A nanobody against a Chloroflexota GlcNAc-PI de-N-acetylase

The target was GlcNAc-PI de-N-acetylase from Chloroflexota, possibly one domain of it: MCYNIIMKWIFLSPHLDDVVYSCGGFIWDLTNAGQDVEVWTICGADPPPGSLSPFATSLHSDWGLAENAYQIRRAEDQSALGILGAKSRYLPFLDCIYRQSSGGQFFYDSEQAIFGGLDVSESGLIDDLTADLESDIHGDYRVVAPLGIGNHVDHELTRKAANRLSRSASYYADYPYAWESEGVETLNFMENSPEWNNELFQITENSLEKWFLAARTYQSQISTFWEDENELRTEIREFSNSLEGIKLWEAIEN

The starting binder was a 120-residue nanobody: EVQLVESGGGLVQAGGSLRLSCAASGFTYRSAIFYWYRQAPGKEREWVAAIQGRSSMAYADSVKGRFTISRDNSKNTVYLQMNSLKPEDTAVYYCNVQLSYYLDELDNYWGQGTQVTVSS

This is the structural model for those sequences.
Amino acid sequence: MCYNIIMKWIFLSPHLDDVVYSCGGFIWDLTNAGQDVEVWTICGADPPPGSLSPFATSLHSDWGLAENAYQIRRAEDQSALGILGAKSRYLPFLDCIYRQSSGGQFFYDSEQAIFGGLDVSESGLIDDLTADLESDIHGDYRVVAPLGIGNHVDHELTRKAANRLSRSASYYADYPYAWESEGVETLNFMENSPEWNNELFQITENSLEKWFLAARTYQSQISTFWEDENELRTEIREFSNSLEGIKLWEAIEN
Amino acid sequence: EVQLVESGGGLVQAGGSLRLSCAASGFTYRSAIFYWYRQAPGKEREWVAAIQGRSSMAYADSVKGRFTISRDNSKNTVYLQMNSLKPEDTAVYYCNVQLSYYLDELDNYWGQGTQVTVSS
């Protein structure tokens, strides 16, 4: 008599949307097969009211959101994860666009800054996130983290914390950044590198549909990357097809 | 049980300084984000400062350059150093922490507050 082994998964999402955009179809396949999937969003905290940089203000305007932006974004995320059958958890990190130095200067006040890597004075956040993840993850969970493709500050923070965990993590390609030319070059390099393995998971038509339905719930974020929902549906399919599904990457240890 | 206890309030003349403390207990999270809020009589509660970890802060425009938030993880205590105080800084100051729970919600925990009165 064989027991069904329920695998337990934690996907680390830097922001509200990242894991669903990158892995939505795969997450649905896991939960549809009866596996226990949790999505932990790192930067889940509400922005401090009344103190947005001009850059953060412009982003809120682009999202069509006001001071309660993160409450609305968490609701979008809960709807998306509900469609995928995954549980949500929100860690209380501030998004990089809200973080300031001790002197009150915003670290990340431009598009170039948010894609320019973690400020050296914030290196302690990696240690803090690593410690909290180590204390909170119990049992035989598989941890899946972003590769950090695209050099977004919060993706790098998440990747670096996951890399320091006592357990080995797997990594997903950060979509849509992974489909841009520099991201494609990085993935091609990793395919041919002796430092990386990958595992390919095929995505079915049902998985693609669930992926799209979950991804579209992030109404505030769609216009950042796509003209409309039709383009979103098409590009998710093209992204999945370009990788022949979804790949998880693992570093090869010596 | 999560508890926050503020201290260090009092009466001070304009231009003076005070240091508020918020002693936290019932959790040990290095990444917990702490907030200071204040509420003057007849006004809505307003945000003052926040700290994430030890090096990532946020300040309201009205206090930038005058107030400094800091954290001592060994004592699980957050501080608000208030310099160049003005009469409009008169308020009850509240400490707040935002924590994630098993139930997939971020919850806010509040202290009871400490009074700061700035006389002209």
């Amino acid at each position: 008599m064989c027991y069904n082994i329920i695998m337990k998964w934690i996907f680390l999402s830097p922001h509200l949307d990242d894991v669903v955009y990158s892995c939505g179809g795969f997450i649905w396949d896991l939960t549809n097969a009866g596996q226990d999937v949790e999505v932990w969003t790192i930067c889940g905290a509400d922005p401090p009211p009344g103190s947005l940089s001009p850059f953060a203000t412009s982003l809120h305007s682009d999202w069509g959101l006001a001071e309660n932006a993160y409450q609305i974004r968490r609701a979008e995320d809960q709807s998306a994860l509900g469609i995928l059958g995954a549980k949500s958890r929100y860690l209380p990190f501030l998004d990089c666009i809200y973080r300031q130095s001790s002197g009150g200067q915003f670290f990340y006040d431009s598009e170039q800054a948010i894609f320019g890597g973690l400020d050296v004075s914030e290196s302690g956040l990696i240690d803090d996130l690593t410690a909290d993840l180590e204390s909170d993850i119990h049992g035989d969970y598989r941890v899946v983290a972003p590769l950090g493709i695209g050099n977004h500050v919060d993706h790098e923070l998440t990747r670096k914390a996951a890399n320091r965990l006592s357990r080995s993590a797997s990594y997903y390609a950060d979509y849509p950044y992974a489909w841009e030319s520099e991201g494609v070059e990085t993935l091609n390099f990793m395919e041919n590198s002796p430092e990386w393995n990958n595992e390919l998971f095929q995505i079915t038509e049902n998985s693609l549909e669930k992926w799209f339905l979950a991804a579209r719930t992030y109404q505030s974020q769609i216009s950042t990357f796509w003209e409309d929902e039709n383009e979103l549906r098409t590009e998710i399919r093209e992204f999945s097809n370009s990788l022949e599904g979804i790949k998880l990457w693992e570093a090869i240890e010596n | 049980e999560v508890q926050l206890v503020e201290s260090g309030g009092g009466l001070v003349q304009a231009g003076g300084s005070l240091r508020l403390s918020c002693a936290a207990s019932g959790f040990t999270y290095r990444s917990a984000i702490f907030y200071w809020y204040r509420q003057a009589p007849g006004k809505e509660r307003e945000w003052v400062a926040a700290i994430q970890g030890r090096s990532s802060m946020a300040y309201a425009d009205s206090v930038k350059g005058r107030f400094t938030i800091s954290r001592d993880n060994s004592k699980n205590t957050v501080y608000l150093q208030m310099n160049s105080l003005k009469p409009e800084d008169t308020a009850v100051y509240y400490c707040n922490v935002q924590l994630s729970y098993y139930l997939d919600e971020l919850d806010n925990y509040w202290g009871q507050g400490t009074q700061v009165t700035v006389s002209s």

The site combined an acidic helix (Asp128, Asp132, Asp136), a strand from Ser88 to Leu91, and loops around Pro48, Pro92 and Arg99. The binder's CDR1 lay against the helix, CDR2 against the loops from Phe93 onward, and CDR3 beside the strand, while framework Trp47 rested on the target's Pro48 and Pro49. Numbering is sequential along each chain, with no antibody scheme applied. All structures and outcomes here were computed, and none was measured by experiment.

When L106V was introduced into the starting design, predicted binding improved. Leu106 in CDR3 had packed against the target's Gly44, Ala45, Arg74, Tyr90 and Pro92, whereas valine only grazed Asp46. Elsewhere, the binder's Gln52 gained a hydrogen bond to the backbone of target Pro92, although its Tyr35 and Gln98 lost theirs to Asp46. The lost packing hardly explains a gain, but a smaller side chain may have let the loops settle better. This variant became the current lead.

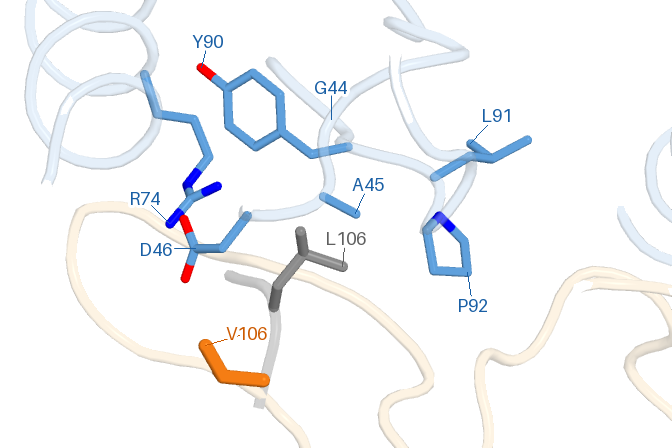
L106V near target Ala45, Asp46, Arg74 and Tyr90, with the old side chain gray, the new one orange and target residues blue, as in all close-ups. Only one of the repeated predictions is pictured each time, with dashes for its possible hydrogen bonds; some don't hold up in repeat predictions, and the text doesn't count them.

The variant combining I33L, S56T and Q98L was predicted to bind far more avidly than the current lead. In CDR3, Gln98 had scarcely reached the target's Pro92, while leucine packed against both it and Ala45, a sensible match for a nonpolar patch. Leu33 in CDR1 kept isoleucine's contact with target Leu94 but not with Pro92. Thr56 in CDR2 stayed against target Arg99, without serine's hydrogen bond to the Gln100 backbone. The binder's Ser100 and Tyr102 also gained hydrogen bonds, to Arg89 and Glu38 respectively. No single change could take the credit, and all three were carried forward in the new current lead.

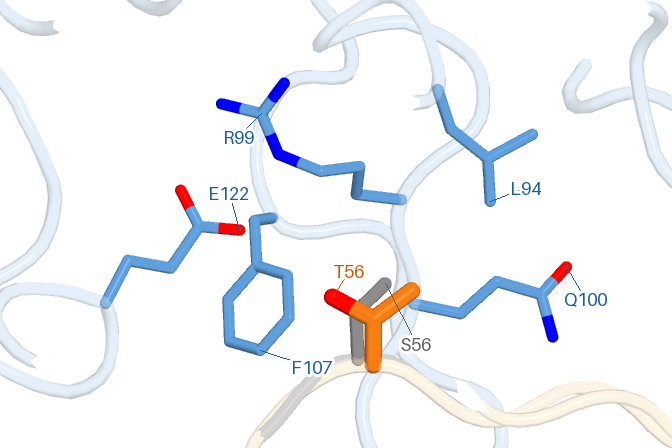
S56T near target Leu94, Arg99, Gln100 and Glu122.

The way I read the prediction, S100Y was a large loss for binding. Ser100 in CDR3 had hydrogen-bonded to the target's Arg89 and packed on Leu91. Tyrosine leaned on Arg89 and reached out to bond with Asp136, but the binder's Leu98 came away from Ala45 and Pro92, and its Tyr101 stopped packing on Tyr90. I suspect the ring was too bulky for a position so close to the strand and displaced its neighbors. Serine stayed.

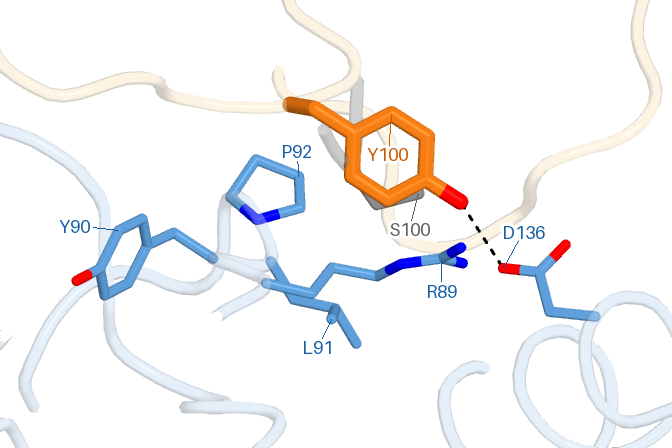
S100Y near target Arg89, Leu91 and Asp136.

T56L, within CDR2, strongly disfavored binding in the model. Leucine kept threonine's packing on the target's Arg99 and added Leu94, so the contacts did not account for the drop. One possibility is shape: threonine branches right beside the backbone, while leucine carries its bulk farther out, where it may have fitted poorly. The change was dropped.

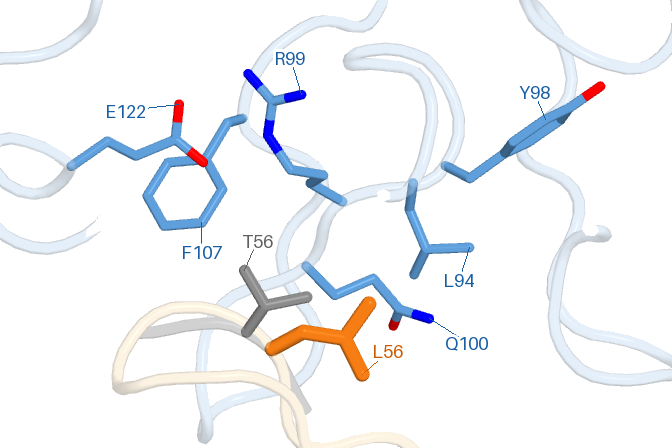
T56L near target Leu94, Arg99 and Gln100.

Together, S31D, S55L and L99V left the nanobody a much weaker predicted binder. No reliable bound arrangement emerged, so there were no new contacts to inspect. Ser31 in CDR1 had packed on the target's Phe93 and hydrogen-bonded to Asp132 through both side chain and backbone, whereas Ser55 in CDR2 and Leu99 in CDR3 had only skimmed the surface. A carboxylate facing Asp132 was my first suspect, though the three changes could not be separated. None was kept.

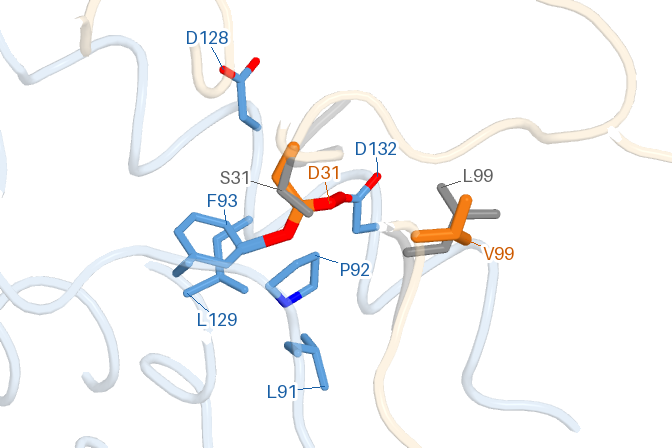
S31D and L99V near target Pro92, Phe93, Asp128 and Asp132.

When Y102N was introduced into the current lead, computed binding declined. Tyr102 in CDR3 had lain against the target's Glu38 and Arg89 and hydrogen-bonded to Glu38, while the shorter asparagine merely brushed Gln78 and Ser88. The backbone bond from the binder's Leu103 to target Ser88 also went, as did the bond from its Ser100 to Arg89. The ring's reach and flat face probably helped hold this stretch against the strand, and tyrosine was retained.

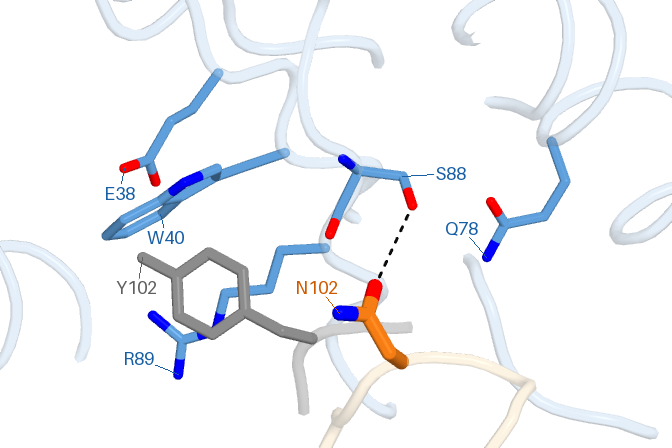
Y102N near target Glu38, Gln78, Ser88 and Arg89.

The R30W variant was expected to bind less avidly than the current lead. There, Arg30 in CDR1 packed on the target's Asp128 and Ala131 and formed a salt bridge with Asp128. Tryptophan preserved that packing and the backbone hydrogen bond to Asp132, and even added packing on Asp132, but it could not form the bridge. On so acidic a helix, charge seemed to be worth more than extra surface, and arginine stayed.

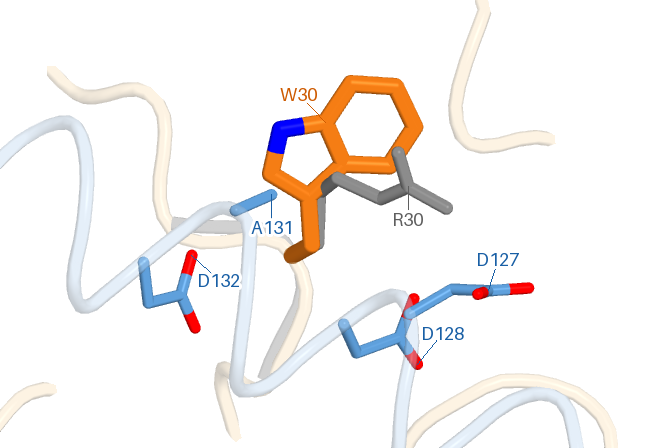
R30W near target Asp128, Ala131 and Asp132.

As I see it, S31T with L98V and L99S was a predicted loss for binding. Thr31 kept serine's hydrogen bonds to the target's Asp132 and its contact with Phe93, adding Asp128 and Leu129. Val98 still met Pro92 but fell short of Ala45, and Ser99 was as peripheral as leucine had been. Farther along CDR3, Ser100 and Tyr102 lost their bonds to target Arg89 and Glu38. Trimming the two leucines may have loosened the loop, but the blame could not be assigned, and the set was discarded.

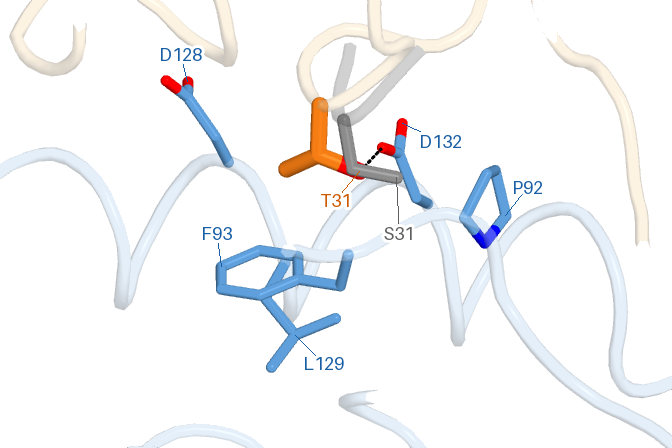
S31T near target Phe93, Asp128, Leu129 and Asp132.

Made together, L33I, Y35I and Y101R heavily disfavored modelled binding, and the nanobody could not be placed on the target with confidence. Leu33 had packed on the target's Leu94, Tyr35 had sat at the fringe near Asp46 and Pro49, and Tyr101 had packed on target Tyr90 while pairing with its backbone. Isoleucine at 33 had been compatible with a bound model earlier, so I would look first at the other two changes. Arginine at 101, for instance, might have brought a like charge near target Arg74. The current lead stood.

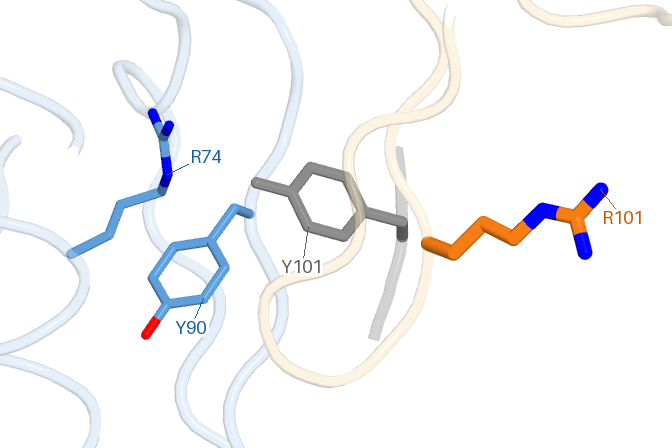
Y101R near target Arg74 and Tyr90.

R30Y, L98F and L103F jointly left a far weaker binder in the prediction. Tyr30, like tryptophan, lay along the helix without the salt bridge to target Asp128. Phe98 kept leucine's contacts with Ala45 and Pro92, and Phe103 in CDR3 kept the backbone bond to Ser88 while shifting its packing from Gln78 to Lys87. The binder's Ala58 also lost contact with target Pro48. The missing charge probably contributed, though the contacts did not explain the full size of the fall. All three were set aside.

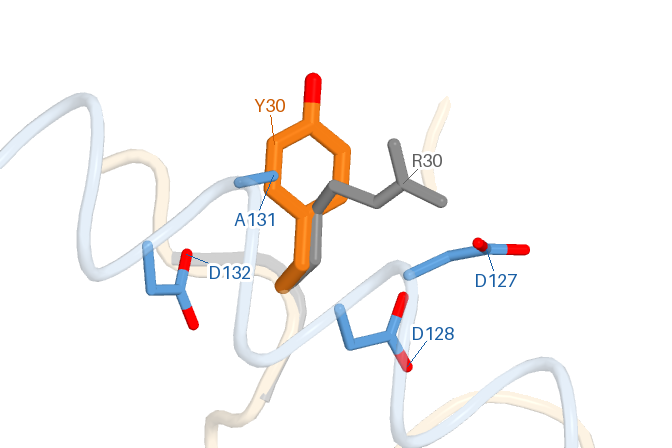
R30Y near target Asp128, Ala131 and Asp132.

When T56I was introduced, predicted binding held about steady. Isoleucine packed on the target's Arg99 as threonine had and also reached Leu125, while the binder's Tyr29 traded its hydrogen bond to Arg89 for packing on Pro92. The contrast with leucine was instructive, since isoleucine is the same size but shares threonine's branching beside the backbone. I inferred that shape mattered more here than the hydroxyl. With no clear gain, threonine stayed.

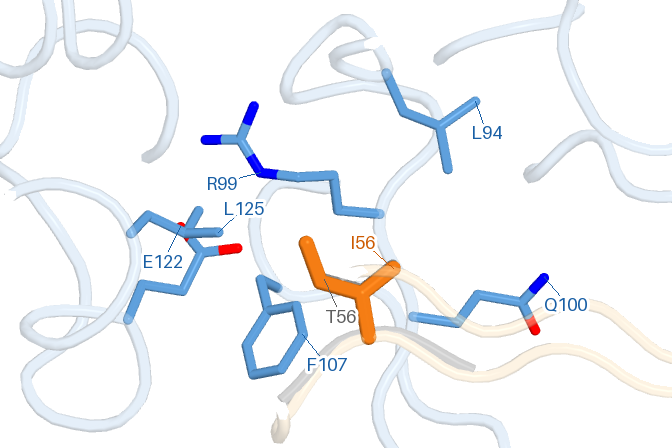
T56I near target Arg99, Gln100 and Leu125.

The Y101L variant was predicted to bind much less avidly than the current lead. Leucine kept the backbone pairing and packing with the target's Tyr90 and added Arg74, which looked harmless enough. Next door, however, the binder's Ser100 lost its hold on Arg89 and Leu91. The aromatic ring may have positioned this part of CDR3 in a way that leucine could not, and the change was rejected.

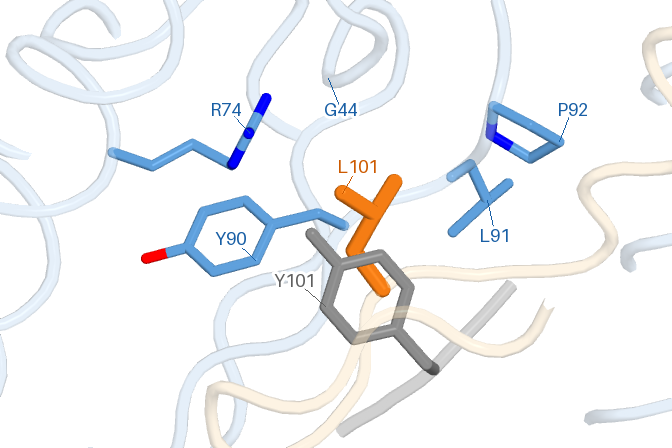
Y101L near target Arg74, Tyr90 and Leu91.

On my reading of the model, S55D was a loss for binding. Ser55 had only glancing contact with target residues including Gln100, Phe107, Ser121 and Glu122, and aspartate was similarly loose, no longer touching Glu122 or Leu125. The contacts said little, but a negative charge near Glu122, with no salt bridge to compensate, would plausibly be unwelcome. Serine was kept.

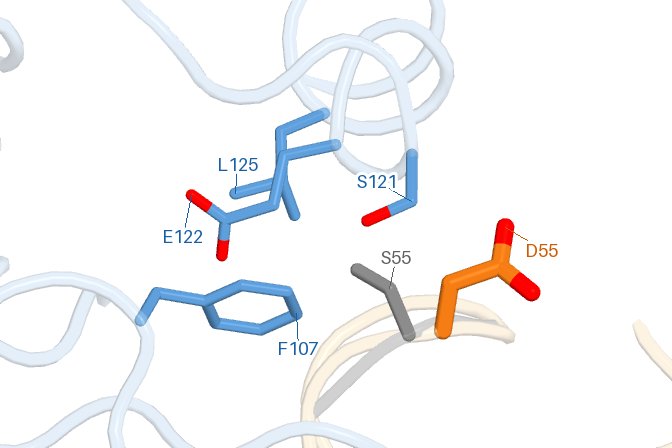
S55D near target Phe107, Ser121, Glu122 and Leu125.

The combination of Y29F, S31L and S100N strongly disfavored predicted binding and gave no trustworthy complex. Each change removed a hydroxyl from a hydrogen-bonding residue: Tyr29 in CDR1 had bonded to the target's Arg89 and Asp136, Ser31 to Asp132, and Ser100 to Arg89. Phenylalanine and leucine side chains cannot make such bonds, and asparagine offers a different geometry. The losses may have added up, though their shares were unknown, and none of the changes went forward.

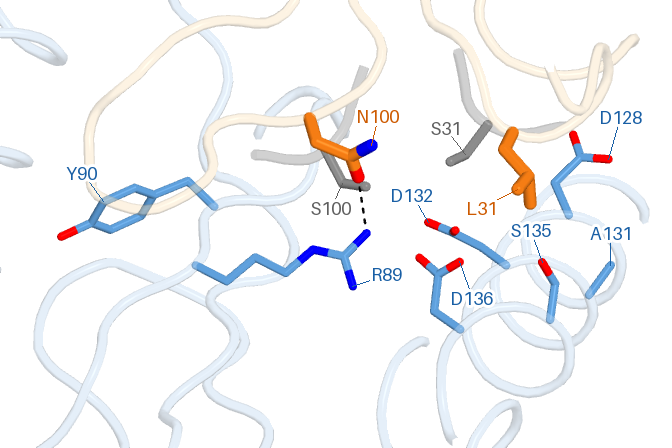
S31L and S100N near target Arg89, Asp132 and Asp136.

A50R, T56I and L98F together left the nanobody about as good a binder, by prediction. Arg50 in CDR2 kept alanine's packing on the target's Pro48 and added hydrogen bonds to Gln100 and the Pro49 backbone. Ile56 stayed on Arg99, but Phe98 lost Ala45 and only grazed Pro92. The binder's Trp47 and Ala58 also left target Pro48, and its Ser100 lost the bond to Arg89. Since T56I had been roughly neutral alone, the other two may have offset each other or each done little. The current lead was unchanged.

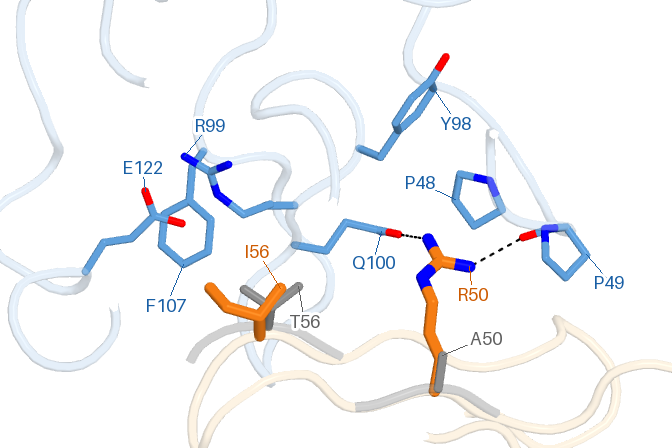
T56I and A50R near target Pro48, Pro49, Arg99 and Gln100.

When R30F was introduced, modelled binding declined. Phenylalanine kept arginine's packing on the target's Asp128 and Ala131 and the backbone bond to Asp132, but gave up the salt bridge. In CDR3, Leu103 also detached from target Gln78 and Ser88. The agreement with tryptophan strengthened my inference that this position needed its positive charge, and arginine remained.

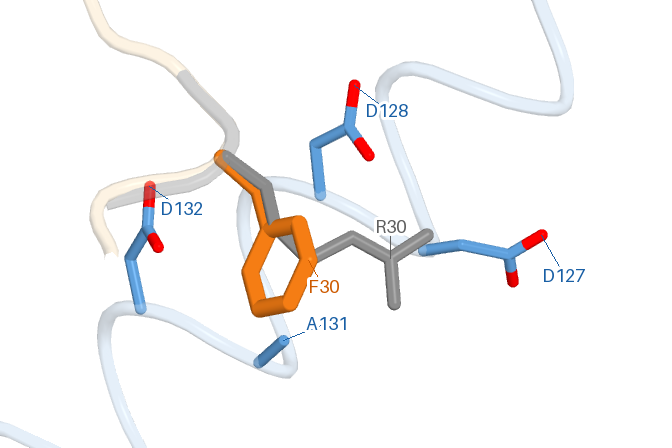
R30F near target Asp128, Ala131 and Asp132.

The L33Y variant was expected to bind far less avidly than the current lead. Tyrosine packed on the target's Leu94 just as leucine had, but the binder's Leu98 lost Ala45 and its Tyr102 lost Glu38. The larger ring probably crowded this nonpolar patch and nudged CDR3 out of place, and it was not adopted.

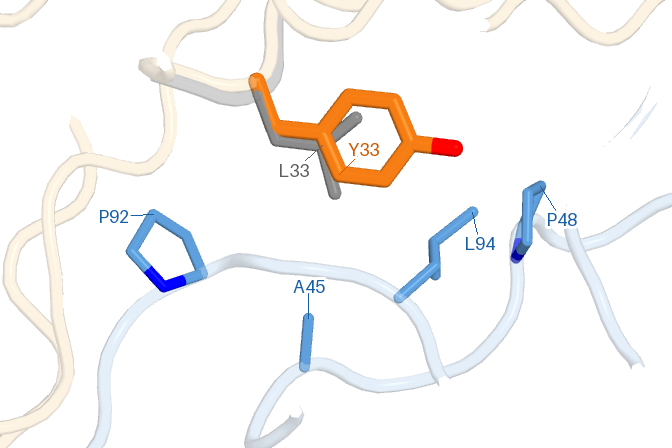
L33Y near target Ala45, Pro48, Pro92 and Leu94.

The best design overall carried I33L, S56T, Q98L and L106V. It had a confidently modelled interface and was predicted to bind far better than the start: EVQLVESGGGLVQAGGSLRLSCAASGFTYRSALFYWYRQAPGKEREWVAAIQGRSTMAYADSVKGRFTISRDNSKNTVYLQMNSLKPEDTAVYYCNVLLSYYLDEVDNYWGQGTQVTVSS

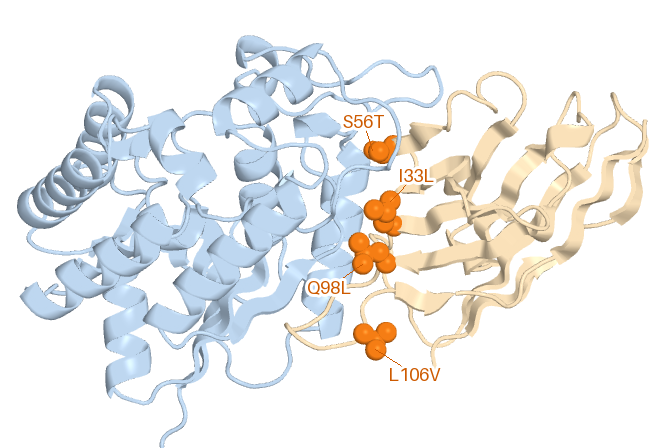
The final complex, with the target pale blue, the binder pale orange and side chains that differ from the start as orange spheres.

For this target, the predictions favor a binder that meets the acidic helix with positive charge and hydroxyls: Arg30 against Asp128, Ser31 against Asp132, and Tyr29 between Asp136 and Arg89, though the last two binder positions were only changed in combinations. Along the strand, they favor a small polar residue at binder position 100 and tyrosines at 101 and 102, with the backbones of 101 and 103 paired to target Tyr90 and Ser88. The patch formed by target Ala45, Pro92 and Leu94 appears to suit medium aliphatic side chains at 33 and 98, with valine preferred over leucine at 106. Position 56 does best with threonine or isoleucine against target Arg99, while the binder's Trp47, Ala50 and Ala58 cover Pro48 and its Gln52 and Met57 bond to the target backbone. The predictions argue against aromatics at 30, tyrosine at 33 or 100, leucine at 56, aspartate at 55, and removing the rings at 101 or 102. Extra contacts at a changed position were a poor guide, especially when they came at the cost of a salt bridge or of CDR3's hold on the strand.